# Mutating an antibody Fv against a Phytophthora RxLR effector

The target is an RxLR effector protein from Phytophthora: MPIGKNDFIESKMVVKLFTSRNFKVWSNYATELNKKDPETAMFAALKDVFGEKNVATMIVLGKDSWSSNSVAKKLETAQFKSWYERGQRPDDVLKNMLGVNIREIKMYPREMKIWEDYTRYDLKRKIKY

The starting Fv, with each chain numbered sequentially: VH: QVQLQESGPGLVKPSETLSLTCTVSGFSLSYYNWHWVRQAPGKGLEWLGVIYSNGNTEYNTPFTSRLTISVDTSKNQFSLKLSSVTAADTAVYYCARNNGSGLVHWGQGTLVTVSS VL: EIVLTQSPDFQSVTPKEKVTITCRASQSVSSFLHWYQQKPDQSPKLLIKHVSQSLSGIPSRFSGSGSGTDFTLTINSLEAEDAATYYCQQALRYPDTFGQGTKLEIK

Co-folded model of the target and the binder:
């Protein structure tokens, strides 16, 4: 896969980012500023830099390595929480956040995995009435 | 408390445009998705469409050429316009908010009659 | 479009009895099936989300079960205040669709 103007994100790039010293320093700083919910702050910052879809891809790729898995799972929960609080159904996530038509989902195995995982998250949430 | 209140004319002439507004209090329109549902007298519920927090819309298939849902963030309102109405469009119109996949808050509903 | 068919359309019931309402989907809706109660001249009220998850404040006599295409709403020991029309709804795929409704009346 070419690098540069292409939107592809590689596992090695993500693992390197999530395990880097600069990321660790930034993560510790976000934790000190937001002790109740540092993962939401971290996710919001990543979203502002990389965009919603790219962060979702980075999370999936980061979960595949033991060295970045813990960070990636925390960010995943924060991303799903953000989607849920914005009223996104699983199909809304595909269309609005990932740019995927549900009829074409089989052509997008990574996005299908995100959709499946968020569907499980959504099913477990209690509605605030 | 989230509250939704429909408003608009209760009588609309055939071939004209039905226009309704839902005023939302207790929550920002930038959160969740905002729906319109209608119910003809003596009939069941019919979903009309939704406006997403990013301004995109989804409309039920029979309405794609006649229905517009829009938002006015300055007034915390979202609106429905249904053009070229007939007697078949006589119904109680509800606005609603989802949280997750359920429609958790509903307005009181407003009856719109299409008649000469 | 996913069609939901409820049964029965109407039922006259005695207080304290168990009432069962079914909802069948034309294709799988997974667990994205919700139940609403609508009393005369009122807006619908969400009772149960995702098949079996009661919302806060819903009496424990209401329960739901099922999966895929076949779903059930049960009212254990019916109360007079439960006289209403009940709707199932699928929210897996737009357009959202509702069952035709089941009206419960007290004998």
């Amino acid at each position: 896969m070419p690098i540069g103007k292409n939107d592809f994100i590689e596992s090695k790039m993500v693992v390197k980012l999530f395990t880097s010293r600069n990321f660790k320093v930034w993560s510790n700083y976000a934790t000190e500023l937001n002790k109740k919910d540092p993962e939401t702050a971290m996710f919001a910052a990543l979203k502002d830099v990389f965009g919603e879809k790219n962060v979702a891809t980075m999370i999936v790729l980061g979960k595949d390595s033991w060295s970045s898995n813990s960070v990636a799972k925390k960010l995943e929960t924060a991303q799903f929480k953000s989607w849920y609080e914005r009223g996104q159904r699983p199909d809304d996530v595909l269309k609005n956040m990932l740019g995927v038509n549900i009829r074409e989902i089989k052509m997008y195995p990574r996005e299908m995995k995100i959709w499946e995982d968020y569907t499980r998250y959504d099913l477990k949430r209690k509605i605030k009435y | 408390q989230v509250q939704l209140q429909e408003s608009g004319p209760g009588l609309v002439k055939p071939s004209e445009t039905l226009s309704l507004t839902c005023t939302v209090s207790g929550f920002s329109l930038s959160y969740y998705n905002w729906h319109w549902v209608r119910q003809a007298p003596g009939k069941g519920l019919e979903w009309l469409g939704v406006i997403y927090s990013n301004g995109n819309t989804e409309y039920n298939t029979p309405f794609t050429s006649r229905l517009t849902i829009s938002v006015d963030t300055s007034k915390n309102q979202f609106s429905l316009k249904l053009s070229s109405v007939t007697a078949a469009d006589t119904a109680v119109y509800y606005c609603a908010r989802n949280n997750g996949s359920g429609l958790v808050h509903w307005g009181q509903g407003t009856l719109v009659t299409v008649s000469s | 479009e996913i069609v939901l068919t409820q049964s029965p359309d109407f039922q006259s019931v005695t207080p304290k009895e168990k009432v069962t309402i079914t909802c069948r989907a034309s294709q799988s809706v997974s667990s994205f099936l919700h139940w609403y109660q609508q009393k005369p001249d009122q807006s619908p009220k969400l009772l149960i989300k995702h098949v079996s998850q009661s919302l806060s404040g819903i009496p424990s006599r209401f329960s739901g079960s099922g999966s895929g295409t076949d779903f059930t709403l049960t009212i254990n020991s019916l109360e007079a205040e439960d006289a209403a029309t009940y709707y199932c709804q699928q929210a897996l795929r737009y357009p959202d669709t509702f069952g035709q409704g089941t009206k419960l009346e007290i004998k």

Every structure and binding outcome described here comes from computation, not from laboratory measurement.

## 1. VH N98S + VL F32W

In the starting design, VH Asn98 hydrogen-bonds to the backbone of target Gly87, and VL Phe32 rests against target Pro90 and Thr119. Together, the mutations are predicted to stabilize the complex greatly, making this the best design so far and the base for subsequent variants.

VH Ser98 only grazes the target, while VL Trp32 covers target Pro90 and Leu123. Three hydrogen bonds to the target's backbone appear: VH Arg97 to Glu85, VH Gly100 to Tyr84, and VL Lys49 to Asp122. The smaller serine may let CDR-H3 settle while the larger ring covers more nonpolar surface, but their contributions cannot be separated.

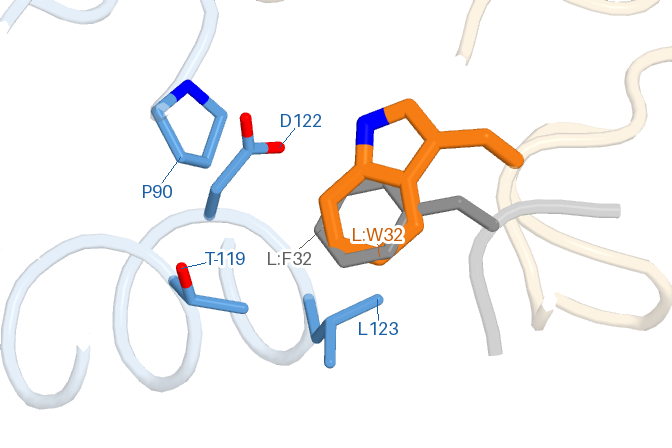
VL F32W, with the old side chain gray, the new one orange, and target Pro90, Thr119, Asp122 and Leu123 blue. Throughout, dashed lines are the polar contacts of just the one model drawn; the text counts only contacts that most of the models share.

## 2. VL W32F + VL Q53E

VL Trp32 lies against target Pro90 and Leu123, and VL Gln53 hydrogen-bonds to that leucine's backbone. This pair is predicted to destabilize the complex sharply.

VL Phe32 still reaches both residues, and VL Glu53 leans on target Lys126, but the bonds from VH Arg97 to target Glu85 and VL Lys49 to target Asp122 vanish. The cost may lie in this wider loosening.

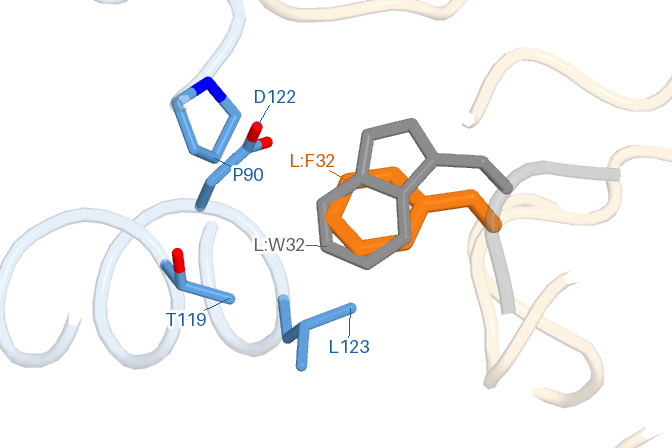
VL W32F beside target Pro90, Thr119, Asp122 and Leu123.

## 3. VH Y52K + VH S53F

In CDR-H2, Tyr52 hydrogen-bonds to target Asp92 and contacts target Asn96, while Ser53 brushes target Arg86 and Gln88. Strong destabilization is predicted.

The variant has no reliable modelled pose. Flexible lysine may be a poor substitute for a flat ring, or phenylalanine may crowd the serine's site.

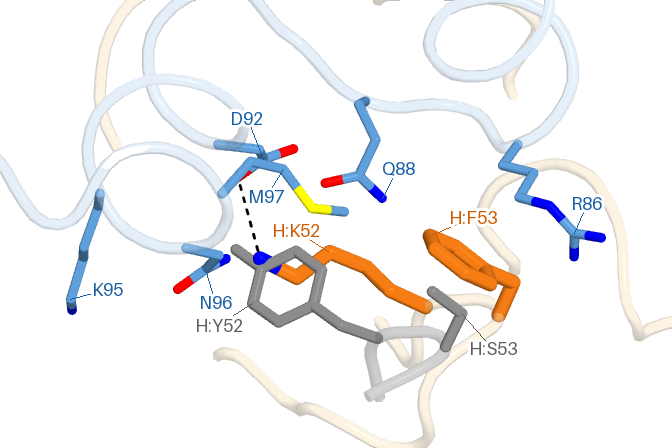
VH Y52K + VH S53F near target Arg86, Gln88, Asp92 and Asn96.

## 4. VH Y31E + VL Y94I

VH Tyr31 sits against target Arg86. VL Tyr94, in CDR-L3, touches target Arg89 and hydrogen-bonds to target Asp92. Replacing both is predicted to destabilize the complex severely.

The new contacts are uncertain, but isoleucine has neither a ring nor a hydroxyl to offer that charged pair, a plausible cost.

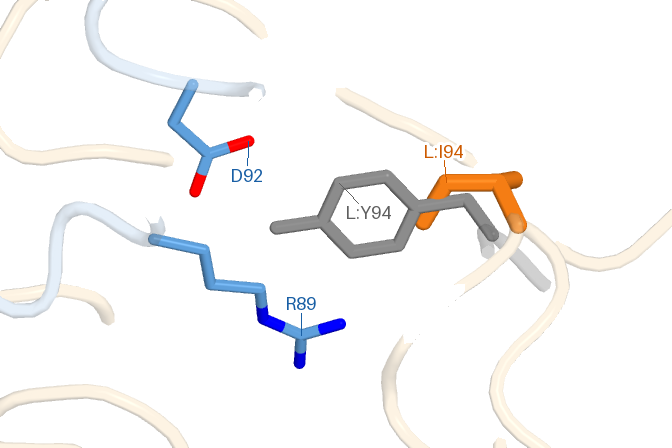
VL Y94I laid onto the earlier design's pose, with target Arg89 and Asp92.

## 5. VH E58D + VL L55V

VH Glu58 forms a salt bridge with target Lys95, and VL Leu55 nestles against target Ile127 and Tyr129. The predicted complex is far less stable.

No dependable pose emerges. Each mutation keeps the chemistry but removes a carbon, suggesting that reach matters at one or both sites.

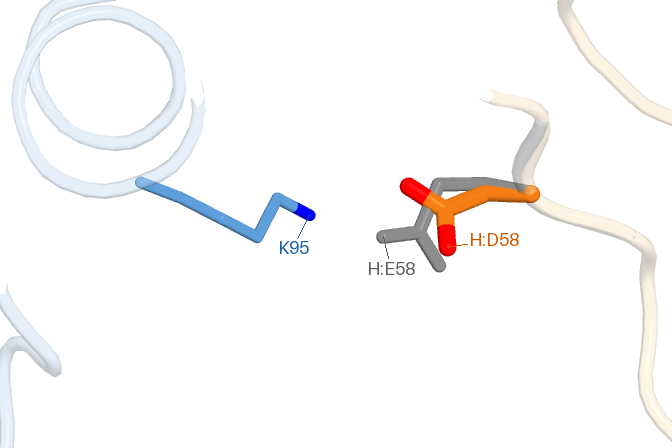
VH E58D overlaid on the earlier pose, with target Lys95.

## 6. VH Y32I + VL Y94Q

VH Tyr32, in CDR-H1, contacts target Glu85 and Arg86, while VL Tyr94 engages target Arg89 and Asp92. The prediction is a large loss of stability.

The Fv cannot be placed with confidence. Glutamine can still hydrogen-bond, but neither replacement has a broad aromatic face, which may be what these sites need.

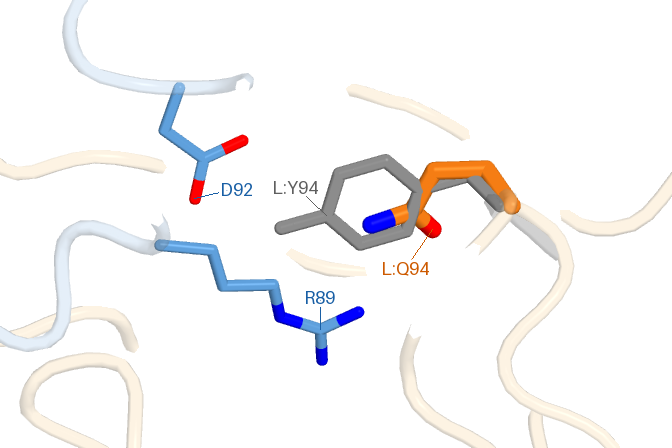
VL Y94Q overlaid on the earlier pose, with target Arg89 and Asp92.

## 7. VH R97Y + VL K49W

Both original residues hydrogen-bond to the target's backbone: VH Arg97 at Glu85, and the VL framework residue Lys49 at Asp122 and Arg125. Swapping in aromatics is predicted to destabilize the complex greatly.

The pose is unresolved, but rigid rings probably cannot reach backbone carbonyls as these slender, positively charged donors do.

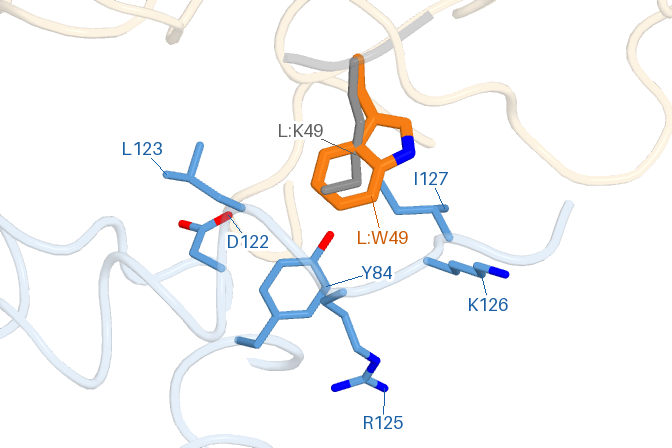
VL K49W overlaid on the earlier pose, near target Tyr84, Asp122, Arg125 and Ile127.

## 8. VL H50F + VL L55S

In CDR-L2, His50 hydrogen-bonds to target Asp122 and touches target Leu123, while Leu55 meets target Ile127 and Tyr129. Predicted stability falls steeply.

The pose shifts, with VL Phe50 against target Lys126 and Ile127 and VL Ser55 making no consistent contact. VH gains some hydrogen bonds but loses contacts with target Glu85 and Gly87. Removing a polar and a hydrophobic anchor together may unseat the Fv.

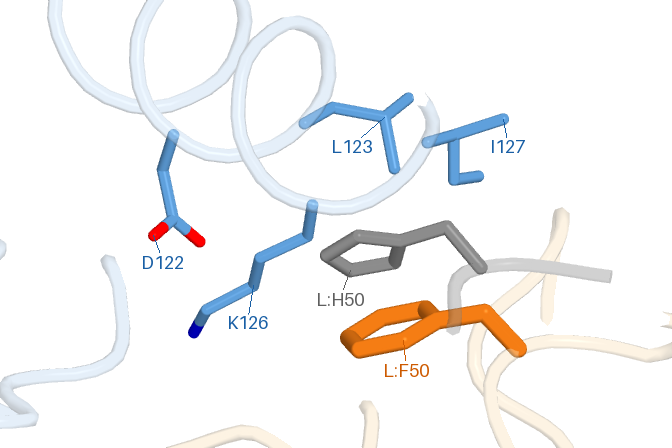
VL H50F with target Asp122, Leu123, Lys126 and Ile127.

## 9. VH S98Y + VH G100M

In CDR-H3, Ser98 skims target Glu85 through Gly87, and Gly100 pairs backbone to backbone with target Tyr84. Enlarging both is predicted to be strongly destabilizing.

There is no trustworthy pose to inspect. The loop may lack room for this bulk, or may need glycine's flexibility.

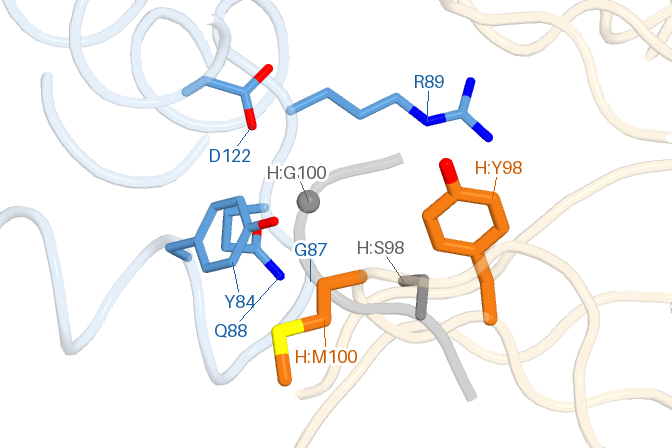
VH S98Y + VH G100M near target Tyr84, Gly87, Gln88 and Arg89.

## 10. VH N54Q + VH N99D

VH Asn54 lightly contacts target Asn96, and VH Asn99 rests on target Tyr84. These mutations are predicted to destabilize the complex by a wide margin.

The geometry is uncertain, though a new negative charge at VH 99 could repel nearby target Glu85.

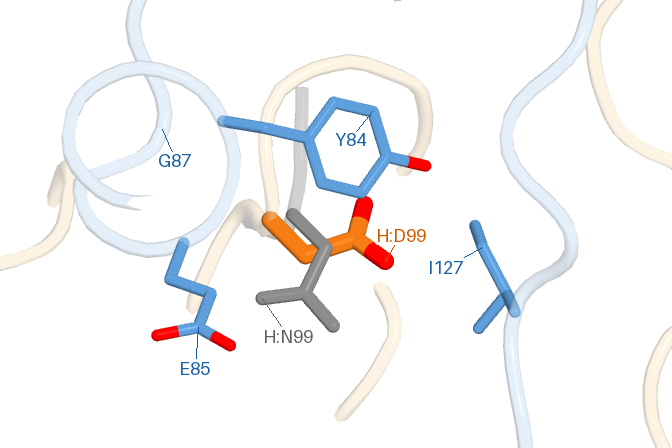
VH N99D overlaid on the earlier pose, with target Tyr84, Glu85, Gly87 and Ile127.

## 11. VH N99K + VL H50L

VH Asn99 touches target Tyr84, while VL His50 hydrogen-bonds to target Asp122. A much less stable complex is predicted.

VH Lys99 gains a salt bridge with target Glu85 and a hydrogen bond to the backbone of target Lys128. VL Leu50 still touches target Leu123, but target Asp122 loses its bonds to both VL 49 and VL 50. That loss may outweigh the gains.

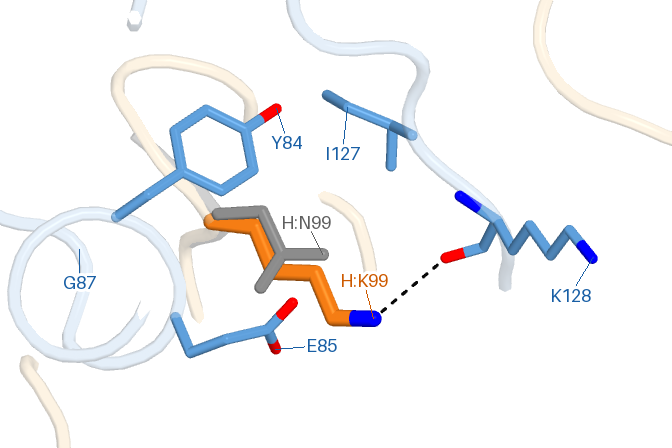
VH N99K with target Tyr84, Glu85, Ile127 and Lys128.

## 12. VH Y52V + VL Y94F

Both tyrosines touch target Asp92 and hydrogen-bond to it. The variant is predicted to destabilize the complex heavily.

No reliable pose is available, but neither new side chain can donate a hydrogen bond, which could leave that carboxylate short of partners.

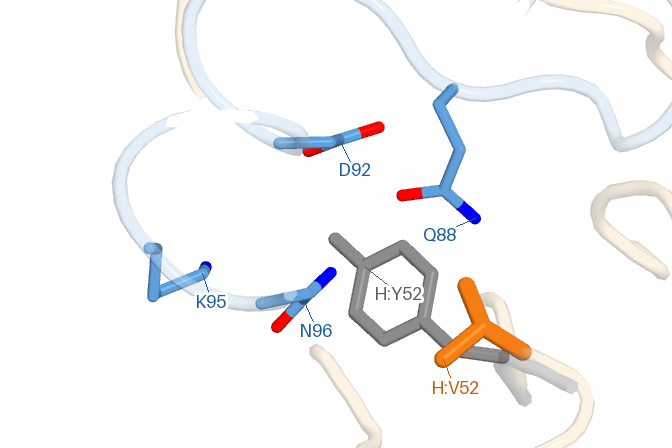
VH Y52V overlaid on the earlier pose, with target Gln88, Asp92, Lys95 and Asn96.

## 13. VH R97Y + VL A91R

VH Arg97 bonds to the backbone of target Glu85, and VL Ala91 uses its own backbone to hold target Arg89. The computed result is a major destabilization.

The new arrangement is unclear. VL Arg91 may crowd and repel target Arg89, although VH R97Y, shared with variant 7, could also be responsible.

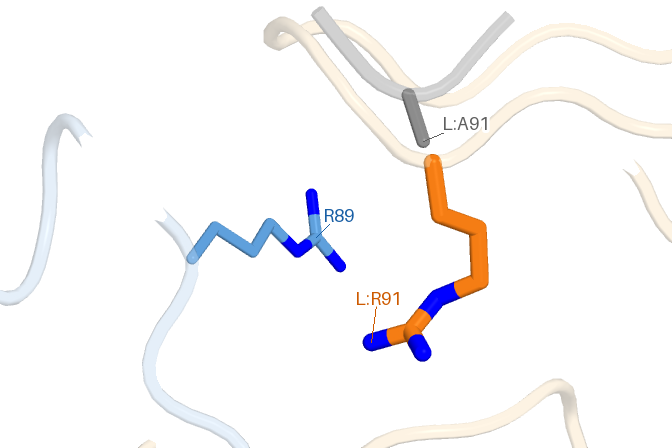
VL A91R beside target Arg89.

## 14. VH N99L + VH S101Y

VH Asn99 and Ser101 lie against target Tyr84 and Arg89, respectively. With both mutated, the complex is predicted to be far less stable.

VH Leu99 makes only glancing contacts, VH Tyr101 meets target Tyr84, and VH Arg97 loses its bond to target Glu85. The added bulk may disturb how CDR-H3 sits.

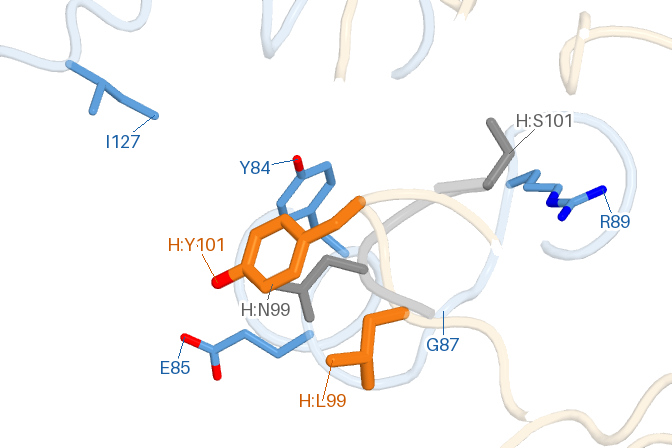
VH N99L + VH S101Y near target Tyr84, Glu85, Arg89 and Ile127.

## 15. VH L29V + VL S56D

VH Leu29 has no consistent target contact, while VL Ser56, in CDR-L2, pairs backbone to backbone with target Ile127. The mutations are predicted to stabilize the complex, and both join the best design so far.

VL Asp56 keeps the backbone bond and adds contact with target Lys128. VH Val29 still lacks a steady partner, but VH Asn56 now hydrogen-bonds to target Asn96, and VH Asn99 reaches target Ile127. The gain could reflect the added packing, an indirect effect of the valine, or both.

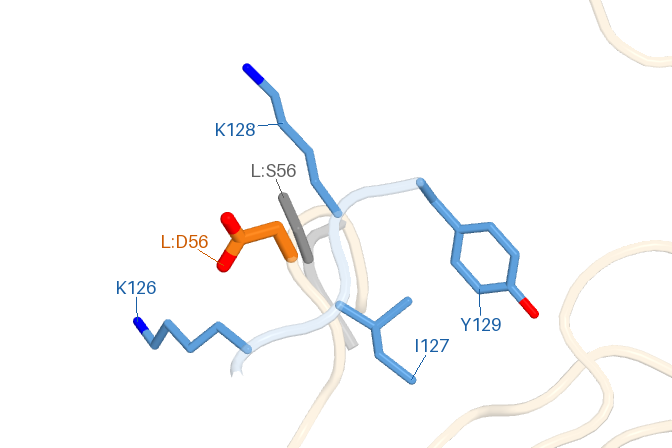
VL S56D with target Lys126, Ile127, Lys128 and Tyr129.

## 16. VL Q53M + VL D56M

VL Gln53 bonds to the backbone of target Leu123, and VL Asp56 engages target Ile127 and Lys128. Predicted stability is essentially unchanged, and neither mutation is kept.

VL Met53 trades the hydrogen bond for packing against target Lys124 and Lys126. VL Met56 reproduces the aspartate's contacts, suggesting that negative charge is not essential there.

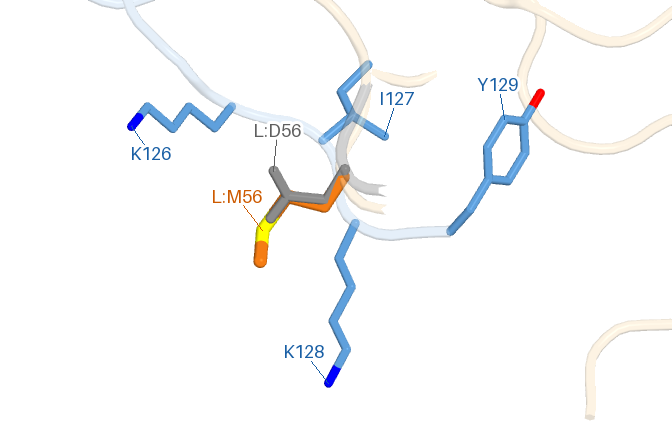
VL D56M with target Lys126, Ile127, Lys128 and Tyr129.

## What this target wants from a binder

The best design overall is variant 15, carrying VH L29V + VH N98S + VL F32W + VL S56D, and its complex is predicted to be far more stable than the starting one.

Its sequence: VH: QVQLQESGPGLVKPSETLSLTCTVSGFSVSYYNWHWVRQAPGKGLEWLGVIYSNGNTEYNTPFTSRLTISVDTSKNQFSLKLSSVTAADTAVYYCARSNGSGLVHWGQGTLVTVSS VL: EIVLTQSPDFQSVTPKEKVTITCRASQSVSSWLHWYQQKPDQSPKLLIKHVSQSLDGIPSRFSGSGSGTDFTLTINSLEAEDAATYYCQQALRYPDTFGQGTKLEIK

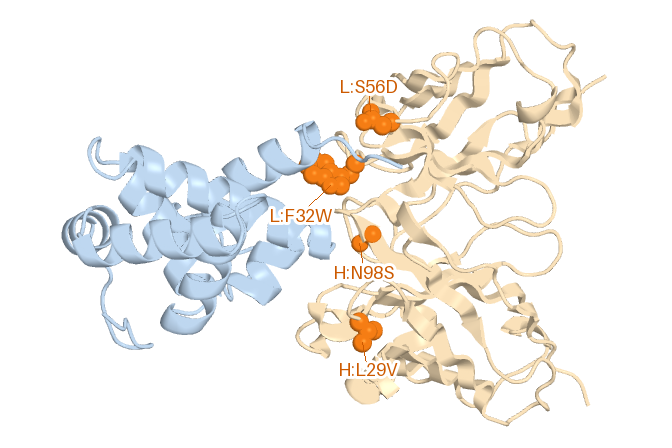
The whole final complex, with the target pale blue, the binder pale orange, and side chains that differ from the start as orange spheres.

Because the mutations come in pairs, preferences at single positions are inferences. Around target Arg89, Asp92 and Lys95, the predictions favor tyrosines at VH 52 and VL 94, which both pack and hydrogen-bond, supported by salt bridges from VH Glu58 and VL Asp96. Along target Tyr84 to Gly87, they favor tyrosines at VH 31 and 32 and a compact CDR-H3 with Arg97, Ser98, Asn99, Gly100 and Ser101.

From target Asp122 to Tyr129, they favor hydrogen-bond donors at VL Lys49 and His50, with nonpolar packing from VL Trp32 and Leu55. VL 53 and 56 appear more tolerant, accepting methionine together.

The predictions disfavor adding bulk to CDR-H3, shortening VH Glu58 and VL Leu55 together, and stripping target Asp92 or Asp122 of hydrogen-bond partners. New contacts elsewhere do not necessarily make up for losing these anchors.